User: What chemical problem does this site on the DUF6265 domain-containing protein from Dyadobacter pose?

Model: Its strands and loops mix greasy side chains with arginines and acids. A helical minibinder has to cover the nonpolar parts while leaving nearby charges with partners or water.

User: Here are the sequences.

Target: MRIYPSLSELCKNAVFFLFLALCAFAGQTTFTQKDFEKLKPIVGTWLNKRSRGDIYETWTRKSEKEFAGMSYTLAGADTTPLEKVRLYIQGNEIVYAPVAAGQNDDKEVLFKLKTIEGNRFVFENLQHDFPKRIVYDFRSNDSLYAHIEGEMQSRQRRIDYPYRRIH

Starting binder: SDEEILEDMEEVLEELEKNIGDLALDTQLVKKMARLFRKIEESGSDEYEEKVQEIEERFNKAMDKIEEEQREEEEEEEEEEEEEEEEE

Predicted structure:
């Protein structure tokens, strides 16, 4: 039984490991005001139509450094808030900070922007139980595919919010 | 503490039984589930095993339903996009 990798395979693994470590440290990527402005398409009202009940998410720009979001449901004329979110830039970090509606701001959970891939924004907090990642993918001006994901009891779980702009 | 864990279990079970308002609409319920499972794991106790299994079964059932609905909704969205492109 051959159990030793070749020296070439060990060197490749060591180089790969070092590259991954460097990418992980560089994964604290700094972001600029220009990067923050890429989130401007989020402004407006979004609808996720679902058989299990419609979800709305509305975003406004609060300042040069902050967008404010709120998700909610409607029952007739009644609005039921679900979460409020601050999306802001501070220094070189862009932060997605949700809190359940009706709770104080000190209950916010901070997810830092980790990755921008075209129009796809990945916010992450690996210390959180669930979710660990929140993703906003602006597929078009009127199509926003959001999802949350993470592990629960060694199972990967994901909840999708395919939004369409309604105004 | 045991009292805190039991209280959290009862709250979660009650919310799971309602089904009103759809579990996926309330990400707070999913977050509560995650926190509860972590607390039980950290306690190292297996005295809640039967209740944990019931909670897991109900939660997994709800998540499977959500995942299936998401698949159906994604298929509908793709069909609508194709129809819009054809109409252009």
């Amino acid at each position: 039984m051959r159990i030793y990798p070749s020296l070439s395979e060990l060197c490749k693994n060591a180089v790969f490991f070092l590259f991954l470590a460097l990418c992980a440290f560089a994964g604290q990527t700094t972001f600029t005001q220009k990067d923050f402005e890429k989130l401007k398409p989020i402004v407006g009202t979004w609808l996720n139509k679902r058989s299990r009940g419609d979800i709305y998410e509305t975003w406004t720009r609060k300042s040069e450094k902050e967008f404010a979001g709120m998700s909610y449901t409607l029952a007739g004329a009644d609005t039921t808030p679900l979460e409020k979110v601050r999306l802001y830039i501070q220094g070189n970090e862009i932060v997605y900070a949700p809190v359940a509606a009706g709770q104080n701001d000190d209950k916010e959970v901070l997810f830092k922007l980790k990755t921008i891939e075209g129009n796809r924004f990945v916010f992450e907090n690996l210390q959180h139980d669930f979710p660990k990642r929140i993703v906003y993918d602006f597929r078009s001006n009127d199509s926003l595919y959001a999802h949350i994901e993470g592990e629960m009891q060694s199972r990967q779980r994901r909840i999708d919010y395919p939004y369409r702009r309604i105004h | 503490s045991d009292e805190e864990i039991l209280e959290d279990m009862e709250e979660v079970l009650e919310e799971l039984e309602k089904n009103i308002g759809d579990l996926a609409l309330d990400t707070q319920l999913v977050k509560k589930m995650a926190r509860l499972f972590r607390k039980i794991e950290e306690s190292g106790s297996d005295e809640y095993e039967e209740k944990v299994q019931e909670i897991e079964e109900r939660f997994n059932k709800a998540m499977d339903k959500i995942e299936e609905e998401q698949r159906e909704e994604e298929e509908e969205e793709e069909e609508e996009e194709e129809e819009e492109e054809e109409e252009e």

How should I read your answers?

Model: All structures and binding effects come from computation, not experiment. Mutations are in the binder, and each variant is compared with the parent sequence, the best design so far.

User: What do Thr27Ser, Ala34Arg and Asn60Arg do together?

Model: Predicted binding is essentially unchanged, so the parent stays. Arg34 forms a salt bridge with the target's Asp129, but Arg60 loses the asparagine's hydrogen bonds to target Arg155 and Arg157. Position 27 only grazes the target either way. The pose shifts, and gains may offset losses.

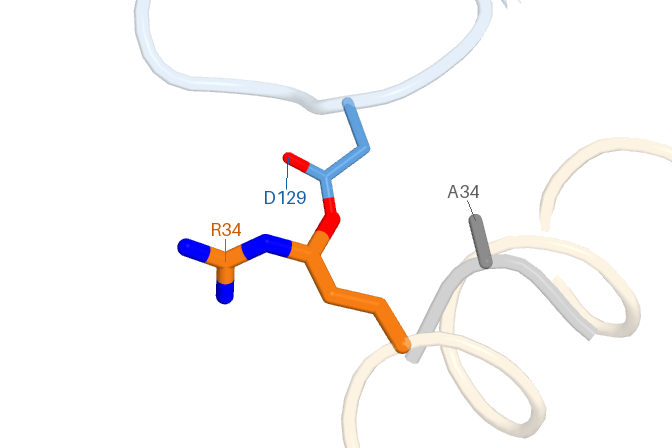
Ala34Arg beside target Asp129, with the old side chain gray, the new one orange and the target blue. The close-ups each come from a single predicted structure, whose polar contacts are dashed; only those that persist from model to model count as bonds in the text.

User: What about Glu47Arg, Met63Phe and Ile66Val?

Model: This variant is expected to be a stronger binder and becomes the parent. Phe63 lies against the target's Arg157 and Ile159, as methionine did, and its flat ring may cover them better. Val66 gives up contact with target Arg52, while position 47 has no lasting contact before or after. No mutation can be credited individually.

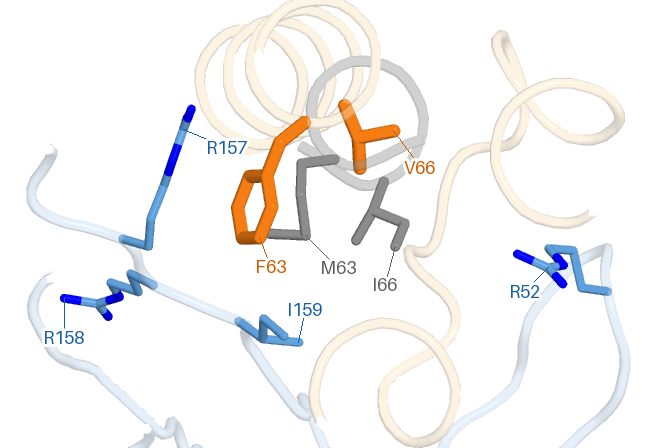
Met63Phe and Ile66Val with target Arg52, Arg157, Arg158 and Ile159.

User: And Glu15His, in the first helix?

Model: The modelled interface deteriorates, and the mutation is dropped. Neither side chain steadily touches the target, so the effect seems indirect. The pose shifts, bringing the binder's first loop to target Arg50 and Arg52 but breaking the bridge from binder Lys31 to target Glu83.

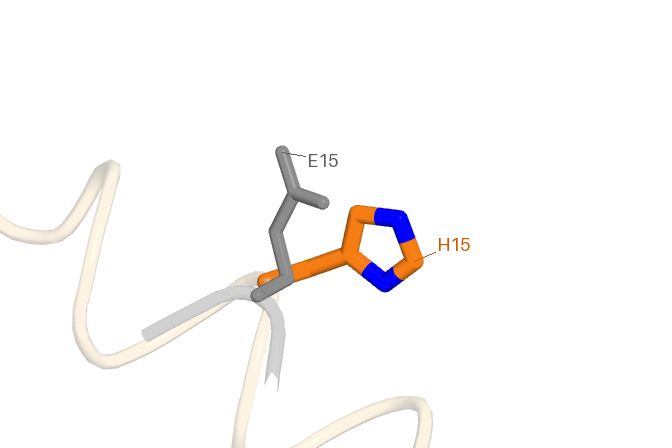
Glu15His, with no target residue near enough to draw.

User: How does Glu56Ser, in the third helix, fare?

Model: Predicted binding is improved, and Ser56 is carried forward. The parent's glutamate rests against the target's Gln153, whereas serine hydrogen-bonds to it. The short side chain may let the helix settle, since binder Phe63 and Gln70 also gain contact with target Arg158.

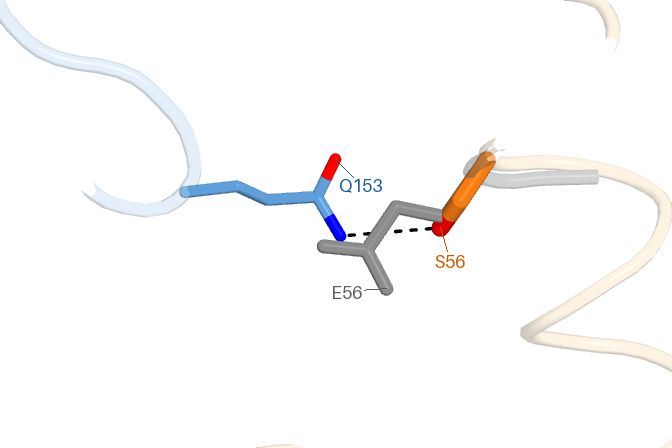
Glu56Ser beside target Gln153.

User: What happens with Ala34Asp, in the second helix?

Model: It is far inferior by the score, with no reliable pose, and is discarded. Alanine sits against the target's Asp129 and Phe130. A carboxylate there would probably be repelled by the acid and poorly solvated beside the ring.

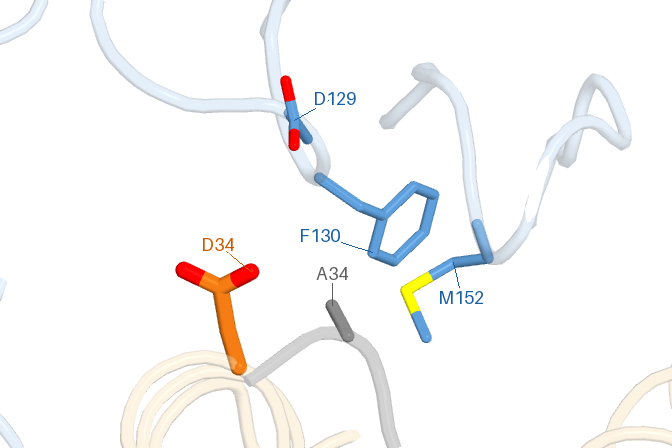
Ala34Asp with target Asp129, Phe130 and Met152.

User: And Ala34Leu?

Model: Predicted binding is sharply reduced, so alanine stays. Leucine hardly reaches target Asp129 and Phe130, and binder Val30 and Phe37 lose contact with target Ile159 and Met152, respectively. Its branched bulk may push the helix away, whereas the flexible arginine tolerated earlier could pair with Asp129.

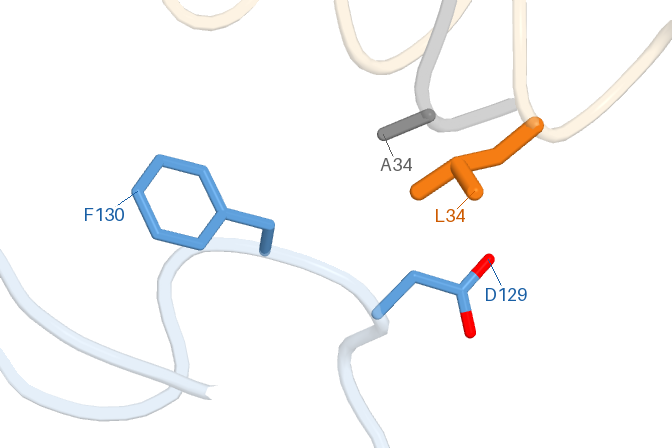
Ala34Leu with target Asp129 and Phe130.

User: What comes of Thr27Lys, Glu67Tyr and Glu74Asn?

Model: The modelled interface deteriorates greatly, and none is kept. Lys27 trades a hydrogen bond to target Tyr161 for a salt bridge with Glu83. Tyr67 leans on target Arg158 but loses the bridge to Arg157. Asn74 touches target Pro162 instead of pairing with Arg139. Lost charge pairs may matter, but the mutations' effects cannot be separated here.

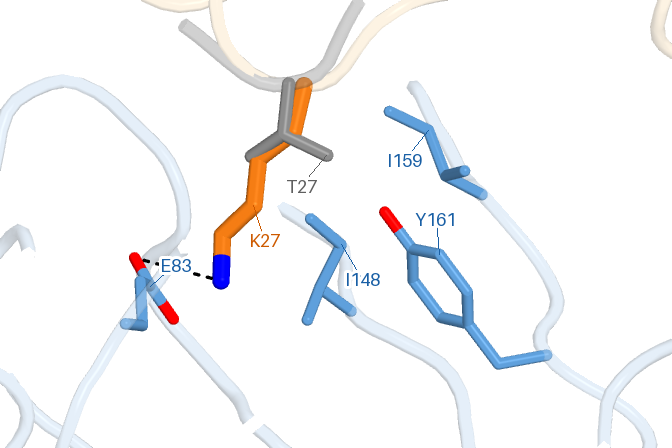
Thr27Lys with target Glu83, Ile148, Ile159 and Tyr161.

User: What does Glu67Ser do alone?

Model: This variant is expected to be a much weaker binder, yields no trustworthy pose and is set aside. Glu67 pairs with the target's Arg157 and hydrogen-bonds to the Arg158 backbone. Serine, like tyrosine, lacks the charge, which suggests that this acid helps anchor the helix.

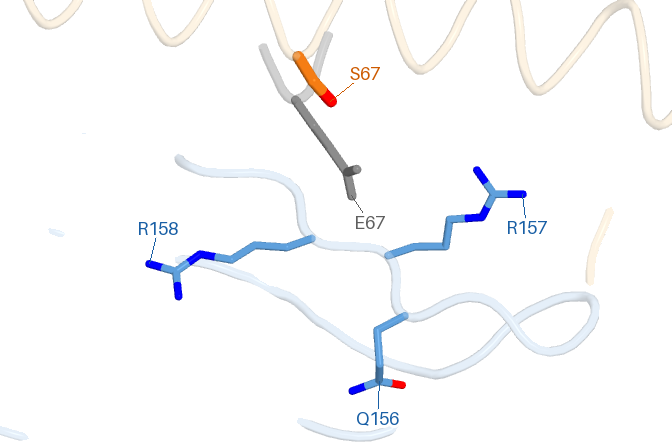
Glu67Ser with target Gln156, Arg157 and Arg158.

User: How about Glu81Asp, near the binder's end?

Model: Predicted binding holds about level, and the parent stands. The shorter acid loses glutamate's salt bridge to target Arg164, so that peripheral pair probably contributes little.

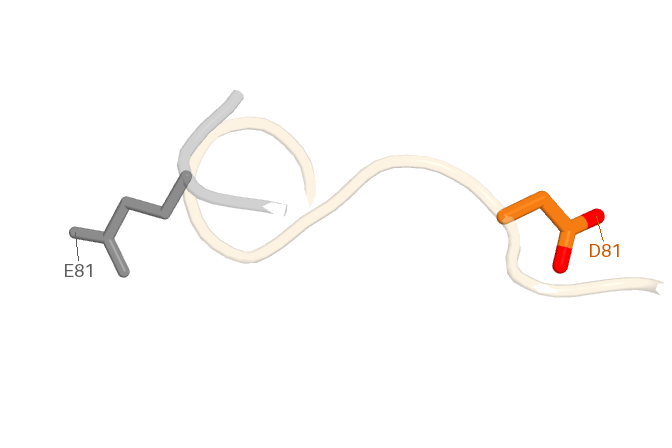
Glu81Asp, with no target residue within drawing range.

User: And Ser56Glu, Phe63Met and Glu74Asn together?

Model: The combination is greatly inferior by the score and is not adopted. No dependable pose emerges to inspect. It undoes earlier changes, replacing the serine bonded to target Gln153 and the ring against Arg157, Arg158 and Ile159, and also removes the acid paired with target Arg139. The loss belongs to the set as a whole.

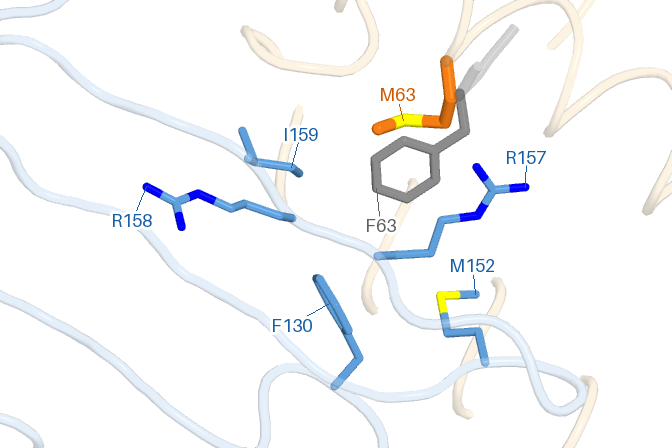
Phe63Met with target Phe130, Met152, Arg157, Arg158 and Ile159.

User: What about Phe63Asp?

Model: Predicted binding is severely reduced, with no credible pose, so phenylalanine remains. Despite the target's nearby arginines, this position seems to need nonpolar bulk. Phenylalanine and methionine can cover target Ile159 and the hydrocarbon stem of Arg157, which a short acid is ill suited to do.

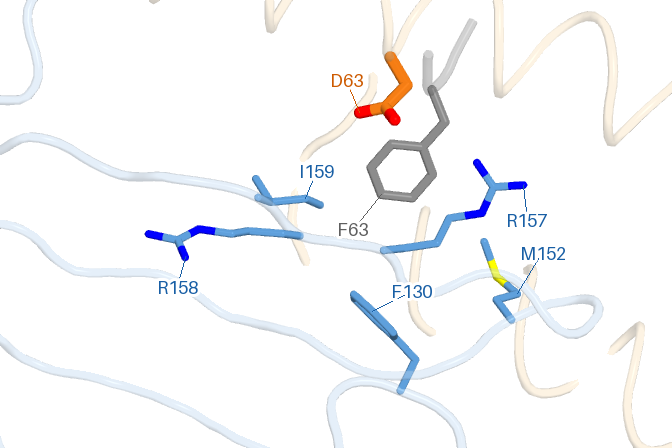
Phe63Asp with target Phe130, Met152, Arg157, Arg158 and Ile159.

User: How does Val30Ile turn out?

Model: The modelled interface improves, making this the parent. Valine touches target Phe130, Met152 and Ile159, and isoleucine keeps Phe130 and Met152, perhaps filling that greasy patch more snugly. Binder Thr27 loses its hydrogen bond to target Tyr161, but the binder's Ala24 backbone takes over, and its first loop engages target Arg50 and Arg52.

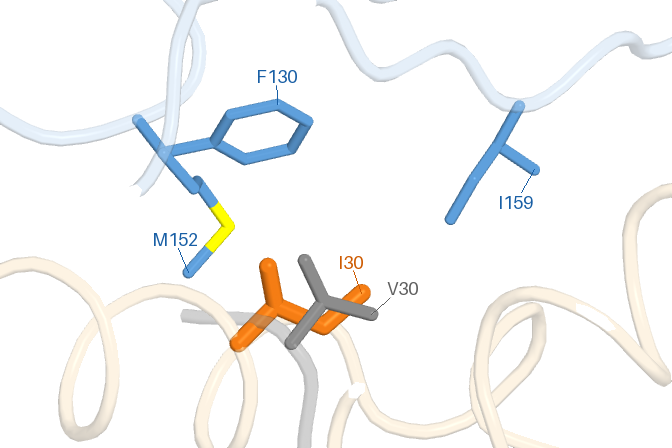
Val30Ile with target Phe130, Met152 and Ile159.

User: And Ile20Lys, in that loop?

Model: It is far superior by the score and joins the parent sequence. Isoleucine has no lasting target contact, while Lys20 hydrogen-bonds through its backbone to target Arg52, replacing binder Gly21 in that role. Binder Asp22 loses its bridge to target Arg50, but binder Leu23 now nestles against target Arg50, Ile55 and Ile159. The gain may come from a rearranged loop, since no contact explains the need for lysine's charge.

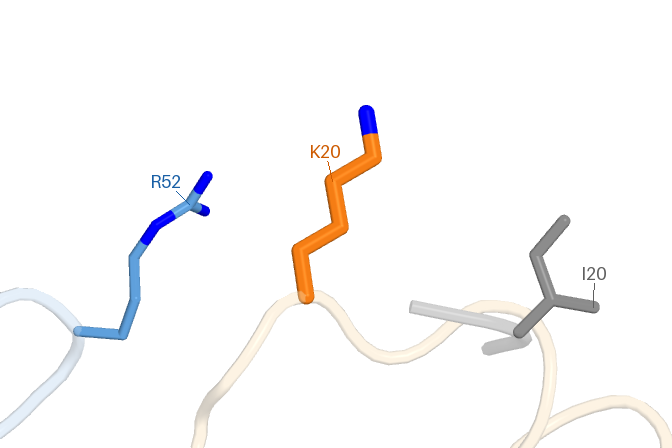
Ile20Lys beside target Arg52.

User: What does Gln70Asn change?

Model: Predicted binding is about the same, so glutamine stays. Both amides hydrogen-bond to the backbone of target Asp160. Asparagine adds a bond to target Arg50 but loses the packing against Asp160, apparently an even exchange.

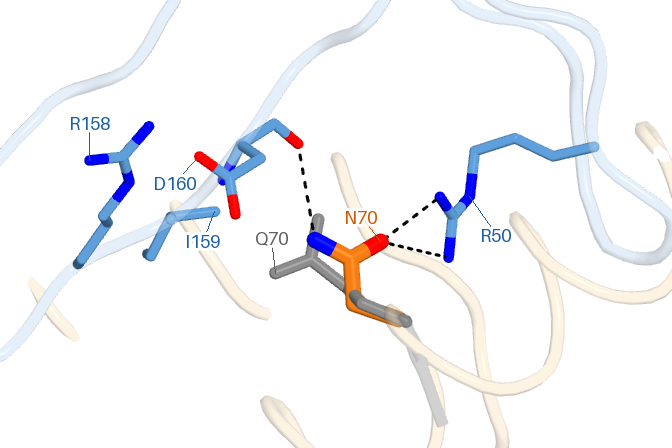
Gln70Asn with target Arg50, Arg158, Ile159 and Asp160.

User: And Glu74Asn by itself?

Model: The variant is roughly equal by the score and is not kept. Glu74 hydrogen-bonds to target Tyr145 but lies near the like-charged Asp160. Asparagine gives up both, bonding to target Arg50 and touching Pro162. This hints that the earlier combinations suffered from their other mutations, although their parent differed.

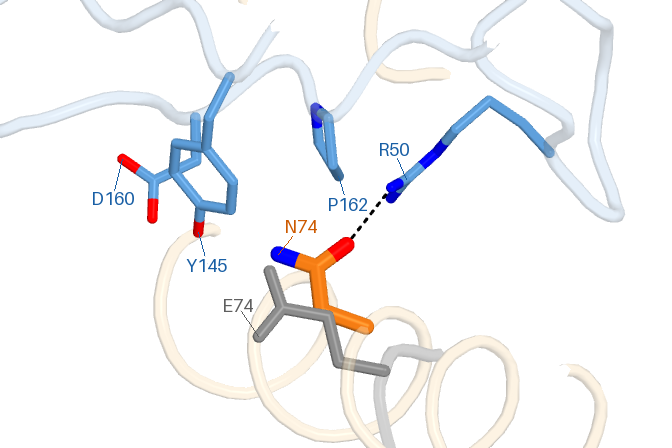
Glu74Asn with target Arg50, Tyr145, Asp160 and Pro162.

User: Which design comes out best overall?

Model: The one carrying Ile20Lys, Val30Ile, Glu47Arg, Glu56Ser, Met63Phe and Ile66Val. It is expected to be a much stronger binder than the starting design, and its interface is modelled with confidence.

Final binder: SDEEILEDMEEVLEELEKNKGDLALDTQLIKKMARLFRKIEESGSDRYEEKVQEISERFNKAFDKVEEEQREEEEEEEEEEEEEEEEE

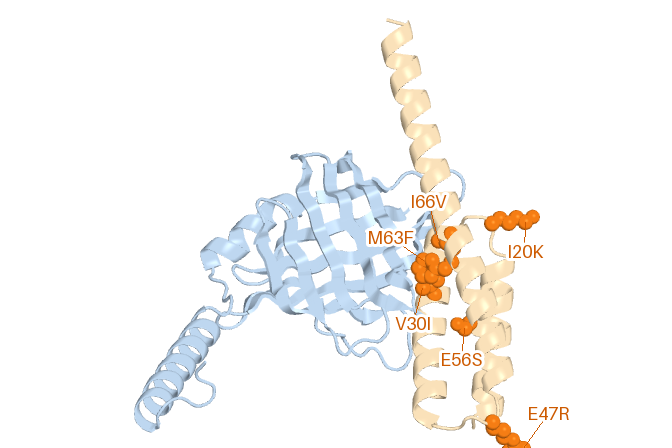
The final complex, with the target pale blue, the binder pale orange and side chains that differ from the start as orange spheres.

User: So what does this target want from a binder?

Model: The predictions favor a nonpolar center with polar partners around it. Binder Ile30 covers target Phe130 and Met152, Phe63 covers target Arg157 and Ile159, and Leu23 meets target Ile55 and Ile159, with lysine preferred to isoleucine at binder position 20 in the preceding loop. Alanine suits binder position 34, and serine at 56 suits target Gln153. An acid at binder position 67, facing target Arg157, appears especially important.

Binder positions 70, 74 and 81 tolerate the conservative swaps tried. The predictions argue against aspartate at 34 or 63, leucine at 34, histidine at 15 and removing the charge at 67.